# Antibody contacts on a charged helical face of a carboxymuconolactone decarboxylase-like protein

A surface that mixes charged side chains with exposed hydrocarbon poses a chemical problem: a binder must cover the nonpolar parts without leaving polar groups stripped of water and unpaired. The site on this bacterial carboxymuconolactone decarboxylase-like domain-containing protein was such a surface. All structures and effects on binding described here were computed, and none was measured.

Target: MKLAEVAPEYYKAWFEAEKAIRRGPLNPVVRELVKIRASQINGCVYCIDLHTTDARLAGETEKRIYQLDAWRESALYDDTERAALAYAEAVTKLGEHGVSDEIWAEVEKHFDEGARAGLVAVTAMINLWNRIGVPLRMQPEVG

Starting antibody Fv: VH: QVQLQQPGAELVKPGASVKLSCKASGYTSNRFYIHWVKQRPGHGLEWIGEIFLFFDLLNYNEKIQKKATLTADKSSSTAFMQLSSLTSEDSAVYYCARSYGHDIMDVWGAGTTVTVSS VL: DILLTQSPAILSVSPGERVSFSCRASQSSGYLFHWYQQRTNGSPRLLIKYVSTRASGIPSRFSGSGSGTDFTLSINSVESEDIANYYCQQASYGEVTFGSGTKLEIK

Predicted complex (target, then binder):
Amino acid sequence: MKLAEVAPEYYKAWFEAEKAIRRGPLNPVVRELVKIRASQINGCVYCIDLHTTDARLAGETEKRIYQLDAWRESALYDDTERAALAYAEAVTKLGEHGVSDEIWAEVEKHFDEGARAGLVAVTAMINLWNRIGVPLRMQPEVG
Amino acid sequence: QVQLQQPGAELVKPGASVKLSCKASGYTSNRFYIHWVKQRPGHGLEWIGEIFLFFDLLNYNEKIQKKATLTADKSSSTAFMQLSSLTSEDSAVYYCARSYGHDIMDVWGAGTTVTVSS
Amino acid sequence: DILLTQSPAILSVSPGERVSFSCRASQSSGYLFHWYQQRTNGSPRLLIKYVSTRASGIPSRFSGSGSGTDFTLSINSVESEDIANYYCQQASYGEVTFGSGTKLEIK
Repeated sequence: MKLAEVAPEYYKAWFEAEKAIRRGPLNPVVRELVKIRASQINGCVYCIDLHTTDARLAGETEKRIYQLDAWRESALYDDTERAALAYAEAVTKLGEHGVSDEIWAEVEKHFDEGARAGLVAVTAMINLWNRIGVPLRMQPEVG
Repeated sequence: QVQLQQPGAELVKPGASVKLSCKASGYTSNRFYIHWVKQRPGHGLEWIGEIFLFFDLLNYNEKIQKKATLTADKSSSTAFMQLSSLTSEDSAVYYCARSYGHDIMDVWGAGTTVTVSS
Repeated sequence: DILLTQSPAILSVSPGERVSFSCRASQSSGYLFHWYQQRTNGSPRLLIKYVSTRASGIPSRFSGSGSGTDFTLSINSVESEDIANYYCQQASYGEVTFGSGTKLEIK
């Protein structure tokens, strides 16, 4: 099933939300890292391909993309990026402990209120896309 | 290479309408925005609006009098802008430009020069 | 609504000089801030995206900087091919806005 063809109204609404997030105050570098990382955890090959491509077009380096799965061990991410990645992983997995106070405190330390709202929104939104792409077996476009 | 093809010139009479085309080629997906930008002789760039080719998702510049209607044909990867009730103030070059994320215009057409004269 | 004011309207410099283009936003702009070059009778061309990142194929003599309301495009050694109009652009707060433009002339 191609959901965008069957129910385009849902996609249109989701793209309006996506537009609002992209035009908000969250640093676009952080935004793309969050999208890639959540997509890796959820195993969404379509979303990984799309967002690594978008990151490269925006100037992201191959090393930062390749090492993202191991960001805790890597020296390539600053403290602001690390706070966002920890948040994104916690939200994506949403284990029995949710998002800890320690993770949220690091978010508060590195992001002002508008950027925090952007981080919350983009993390939720990418997880929505992953939950569409994975069950529907969506594949990257050729070429 | 991705390219945006626009016709070079349109000569129209006052009060008439014209439909400008912007055909995208050199890619396999239409999941991007086409922006339309007006430039009168000796003037700067004025954003008219944007359309997401895939879903006809539209956004117009609310600061200017609406003269434009944006449409798209997904099957031909072509965006259209119809300008109505033309006056001499509508004589300008009209560019189309592509963006990922609707804000970085990384590919521009050559522009269509619209001349409104009796 | 964000207004982008570019100053001065015209810059006139000698080849090899450093030049800076100013763009001031009427309210704080985010990272969605870009610069374009338009040569006489040509289409605009993307120079700098996201405040400071050069677009593909743009010479290293071009650089961008700024934050908040004040943004700068610089050419560290002007060449004759740089004769053009330069426009800033923002896309924050739900709209796209271009600056008024600055014309670069070579003495």

Binder residues are marked HC (heavy chain) or LC (light chain) and numbered sequentially along each chain; unmarked residues belong to the target. A script chose the swaps, and each trial was compared with the baseline, the best design up to that point.

At the start, HC CDR-H2 lay across A4, Y11, K12 and F15, while HC E50, HC H102 and LC L32 met R23. HC Y100 and LC Y50 covered L57 and A58, respectively.

## The basic face around R23

Trial 1, LC A91->V in CDR-L3, scored above the starting design. Alanine had only grazed R23, whereas valine packed against it, plausibly because a branched side chain better covered the arginine's hydrocarbon stem. HC H102 gained a hydrogen bond to the D54 backbone, and a backbone hydrogen bond to R23 passed from LC G94 to LC S92. This design became the baseline.

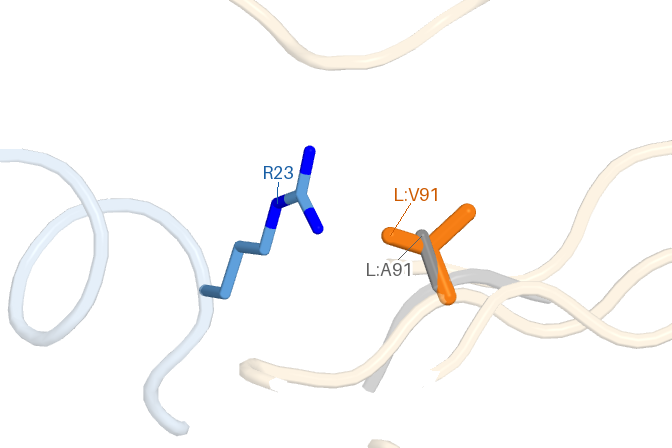
LC A91->V beside R23, with the old side chain gray, the new one orange and target residues blue. The close-ups each come from a single predicted structure, whose polar contacts are dashed; the text goes by what most predictions agree on, which may be fewer bonds.

Trial 2 combined HC F54->Y with HC D103->R and greatly underperformed in silico. HC F54 had rested on A4 and F15, and HC D103, in CDR-H3, had formed salt bridges with R22 and R23. The variant could not be placed reliably on the target. Charge repulsion was a possible cause, though the added hydroxyl was not tested separately.

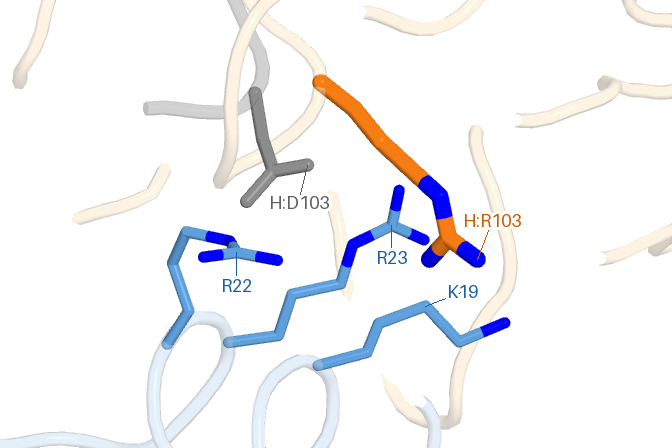
HC D103->R near K19, R22 and R23, with the variant laid onto the earlier design's pose.

In trial 3, HC F55->L, HC Y100->R, HC D103->Y and LC Y93->N sent computed binding far down. The original residues had engaged, respectively, the patch around F15, L57, the R22/R23 pair and the helix from E16 to R23. With all these regions altered and no dependable complex predicted, no single swap could be blamed.

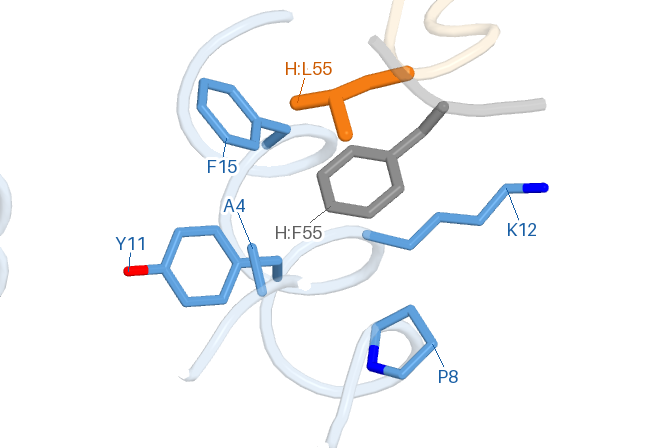
HC F55->L with A4, P8, Y11, K12 and F15.

## The F15 patch and the D54 helix

Trial 4 paired HC F55->W with LC Y31->N and scored below the baseline. Tryptophan kept A4 and F15 but lost P8, Y11 and K12, while asparagine only brushed N27 and P28, where tyrosine had packed. Backbone hydrogen bonds from LC S92 and LC Y93 to R23 also disappeared, although HC R31 reached L50 and HC Y33 bonded to R22. Either an ill-fitting indole or the missing ring over P28 could have been responsible.

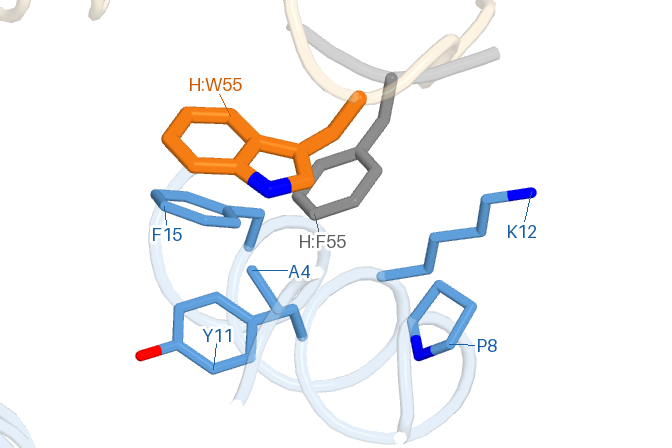
HC F55->W with A4, P8, Y11, K12 and F15.

Trial 5, HC F55->V with HC H102->Q, was expected to enhance affinity. Valine retained only K12, but neighbouring HC F54 picked up Y11, so a large ring at HC 55 appeared unnecessary. Glutamine kept histidine's hold on A58 and the D54 backbone, while the hydrogen bond to R31 shifted to the HC G101 backbone. HC T28 also reached V142. Both swaps were carried forward, their separate contributions unknown.

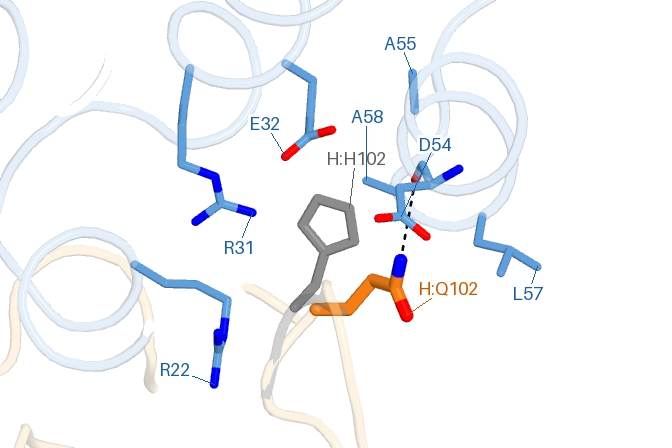
HC H102->Q among R22, R31, E32, D54, A55, L57 and A58.

## R22, R23 and the adjoining loop

With HC F52->W, HC G101->W, HC D103->Q and LC S92->D, trial 6 scored far below the baseline. HC F52 had packed on F15, HC D103 had paired with R22 and R23, and the backbones of HC G101 and LC S92 had bonded to R31 and R23, respectively. No credible binding geometry emerged. Crowding by the tryptophans was one untested explanation.

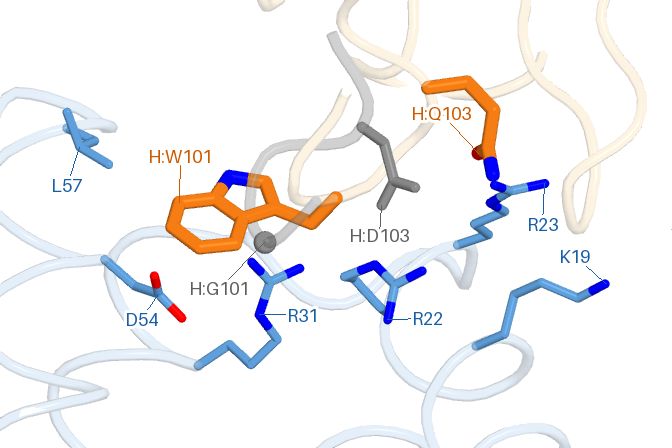
HC G101->W and HC D103->Q near K19, R22, R23, R31, D54 and L57, with the variant laid onto the earlier design's pose.

Trial 7 introduced LC G30->H, LC L32->N, LC Y93->V and LC V96->I, and computed binding went up. In CDR-L1, histidine reached P25, where glycine had made no lasting contact. Asparagine kept leucine's packing on R23 and added hydrogen bonds to the backbone of R22, R23 and G24; an amide suits the unpaired backbone groups at a helix end.

In CDR-L3, valine kept A20 but gave up tyrosine's contacts with E16, K19 and R23, and LC 96 remained marginal. HC Q102 gained hydrogen bonds to R31 and E32, while HC T28 left V142 and HC G101 released R31. The new backbone bonding was an attractive but unproven explanation, and all four swaps entered the baseline.

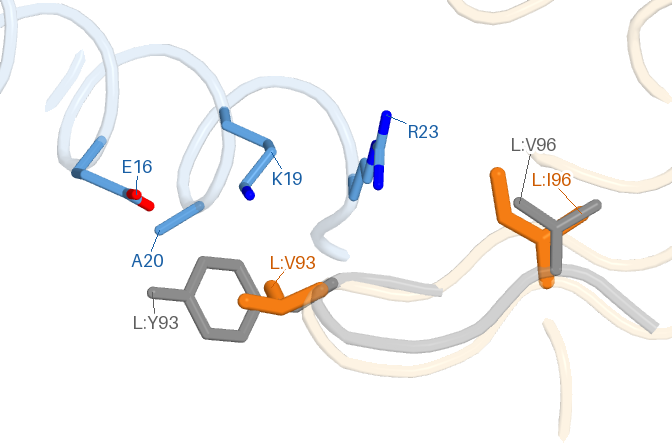
LC Y93->V and LC V96->I with E16, K19, A20 and R23.

## CDR-H2 and CDR-H3 along the helices

Trial 8, comprising HC F52->I, HC L57->E, HC Y100->N and HC D103->K, was expected to reduce affinity greatly. The original side chains had covered F15, E16 and L57 and paired with R22 and R23. The variant's placement was too uncertain to assign contacts, but glutamate near E16 and lysine near the arginines could both have been repelled.

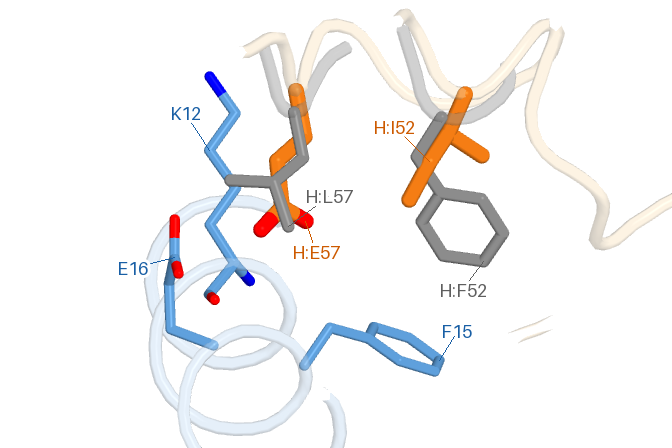
HC L57->E and HC F52->I near K12, F15 and E16, with the variant laid onto the earlier design's pose.

Trial 9 made HC Y33->Q, HC L57->F, HC Y100->W and LC V91->G, and underperformed in silico. Phenylalanine added K12 to leucine's contacts, and tryptophan kept L57 while adding T53 and a hydrogen bond to D54. However, glutamine lost tyrosine's faint contact with K19 and R22, and glycine traded packing on R23 for a backbone hydrogen bond. HC F54 also left A4 and Y11, and HC E50 lost its salt bridge with K19. These losses may have outweighed the gains.

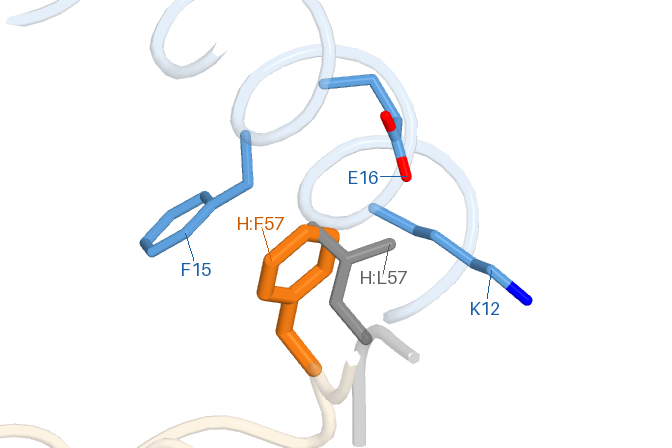
HC L57->F with K12, F15 and E16.

Trial 10, with HC D56->V, HC N59->H, HC D103->L and LC S92->A, scored about level with the baseline. Leucine at HC 103 abandoned the arginine salt bridges and packed on L57, while the other swapped positions stayed peripheral. HC Q102 exchanged its hydrogen bonds for packing on E32 and A58. The salt bridges thus appeared replaceable here, perhaps through nonpolar contact. The baseline was retained.

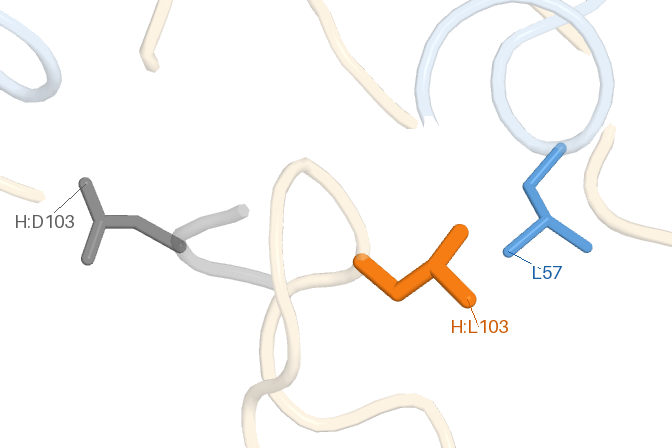
HC D103->L beside L57, with the old binder laid onto the new pose.

## Side chains at the centre and rim

HC F54->L left computed binding essentially unchanged in trial 11 and was not adopted. Leucine covered A4, Y11 and F15 as phenylalanine had, and HC V55 gained P8. This position seemed to need no aromatic ring.

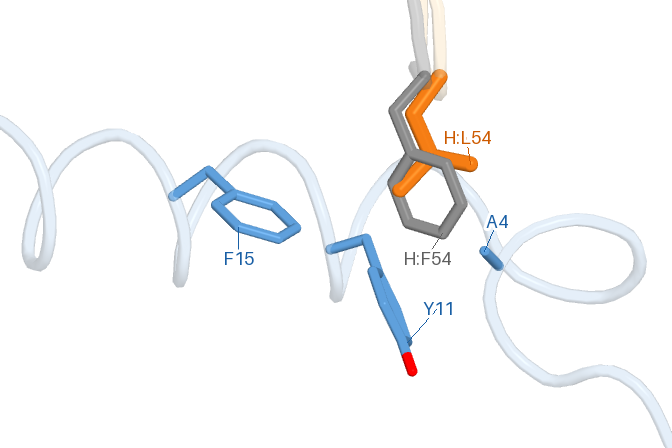
HC F54->L with A4, Y11 and F15.

In trial 12, LC V91->D scored below the baseline. Despite its complementary charge, aspartate scarcely touched R23, where valine had packed, and HC Q102 lost its bond to the D54 backbone. Together with the alanine and glycine variants, this suggested that LC 91 served best as nonpolar cover for the arginine.

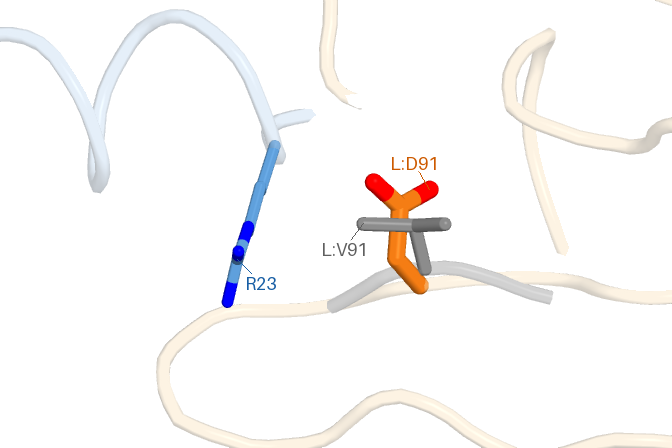
LC V91->D beside R23.

Trial 13, HC G101->N, had no clear effect on predicted affinity. Glycine had lain just within reach of R22 and D54; asparagine packed on D54 and bonded to R22 through its own backbone. The contacts did not explain the lack of gain, and glycine was kept.

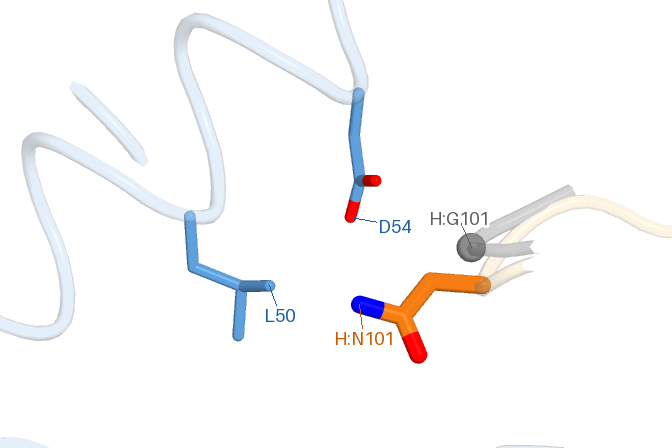
HC G101->N near L50 and D54.

LC A55->S, in trial 14, performed much like the baseline in silico and was set aside. Neither side chain at this CDR-L2 position made sustained contact with the target.

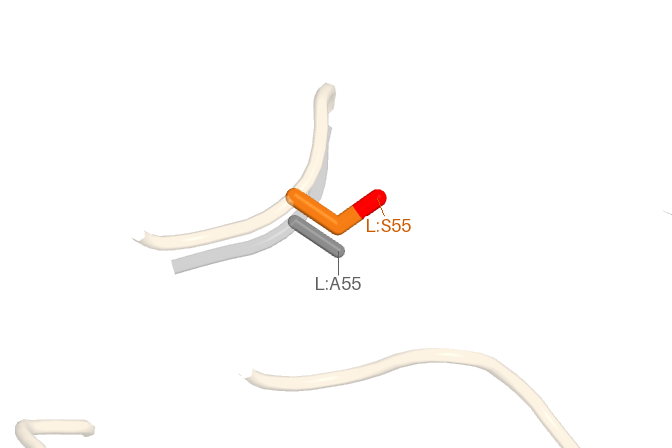
LC A55->S, with no target residue close enough to be drawn.

Trial 15 combined HC F52->L with LC T53->V, and computed binding held steady. Leucine preserved the packing on F15, and valine only skimmed A58 and G59, which threonine had not engaged. Neither swap was kept.

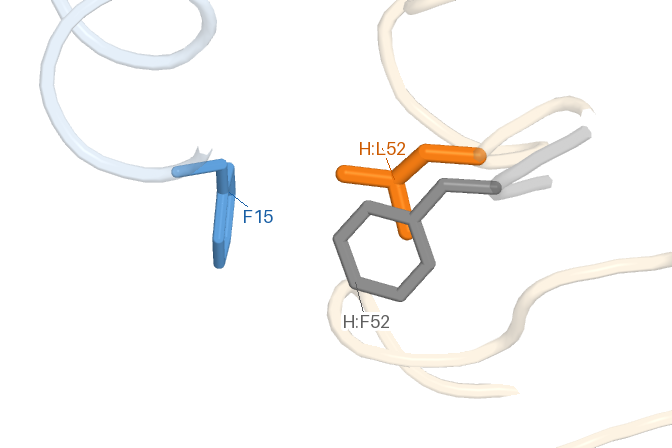
HC F52->L beside F15.

In trial 16, HC F52->L with HC Y100->G scored close to the baseline, which stood. Leucine again covered F15, but glycine lost tyrosine's contact with L57. The HC G101 backbone bonded to R22, possibly in compensation, while HC Q102 released the D54 backbone.

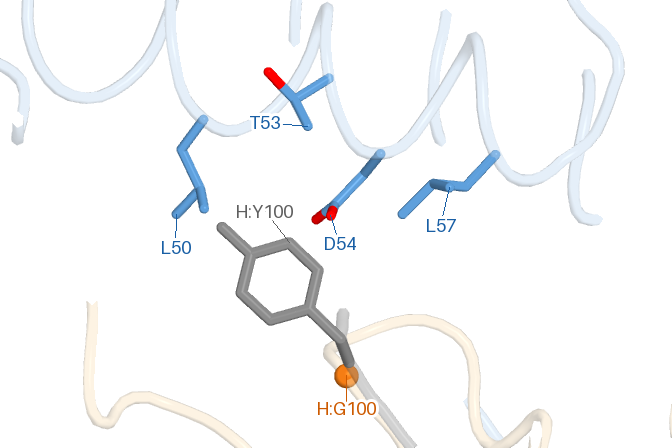
HC Y100->G near L50, T53, D54 and L57.

Trial 17, HC Y100->G with HC I104->L, left expected affinity about the same and was not carried forward. Glycine again vacated L57, and HC 104 remained a glancing contact. HC Q102 packed on L57 and lost its D54 backbone bond, suggesting that a neighbour could stand in for the tyrosine.

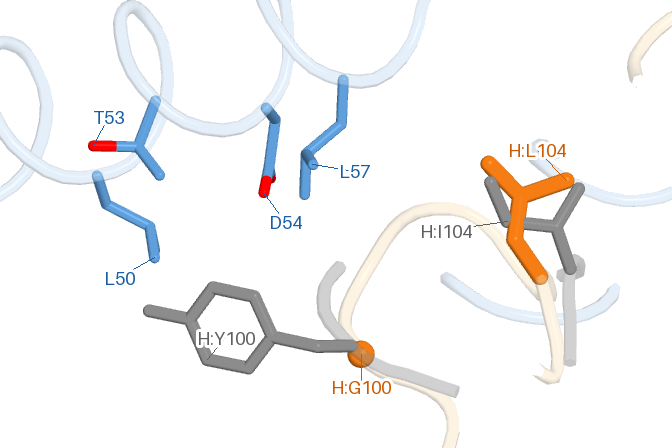
HC Y100->G and HC I104->L near L50, T53, D54 and L57.

## The complete interface

The best design came from trial 7 and scored far above the start, with a confidently predicted interface. It carried HC F55->V, HC H102->Q, LC G30->H, LC L32->N, LC A91->V, LC Y93->V and LC V96->I.

Final Fv: VH: QVQLQQPGAELVKPGASVKLSCKASGYTSNRFYIHWVKQRPGHGLEWIGEIFLFVDLLNYNEKIQKKATLTADKSSSTAFMQLSSLTSEDSAVYYCARSYGQDIMDVWGAGTTVTVSS VL: DILLTQSPAILSVSPGERVSFSCRASQSSHYNFHWYQQRTNGSPRLLIKYVSTRASGIPSRFSGSGSGTDFTLSINSVESEDIANYYCQQVSVGEITFGSGTKLEIK

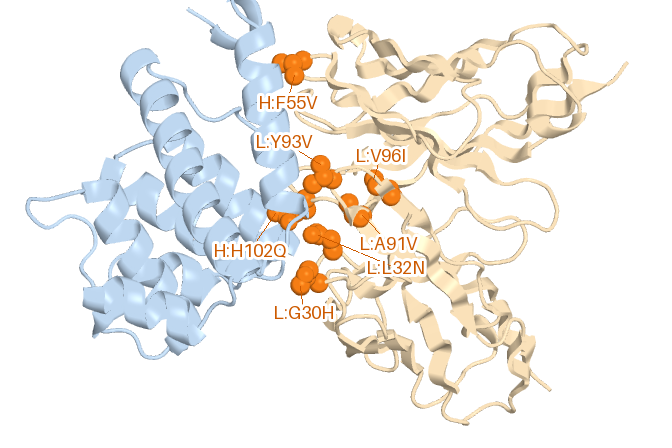
The final complex, with the target pale blue, the binder pale orange and side chains that differ from the start as orange spheres.

The predictions favored an interface centred on R23, with valine at LC 91 against its side chain, an amide at LC 32 bonding to the R22–G24 backbone, and acidic partners at HC 50 and HC 103. Around it, they favored rings at LC 30, LC 31 and LC 50 over P25 and P28, and glutamine at HC 102 toward R31, E32 and D54. Only the valine's benefit was isolated.

The F15 patch suited nonpolar side chains at HC 52, HC 54 and HC 57, with leucine sufficient at each; valine served at HC 55, and the HC Y100 ring appeared dispensable. The predictions argued against aspartate at LC 91 and, less directly, against added tryptophans or like charges facing the arginines or E16. Every design that scored far lower had replaced HC D103 among other swaps, so the cautious choice was to keep it, although leucine was tolerated there in one combination.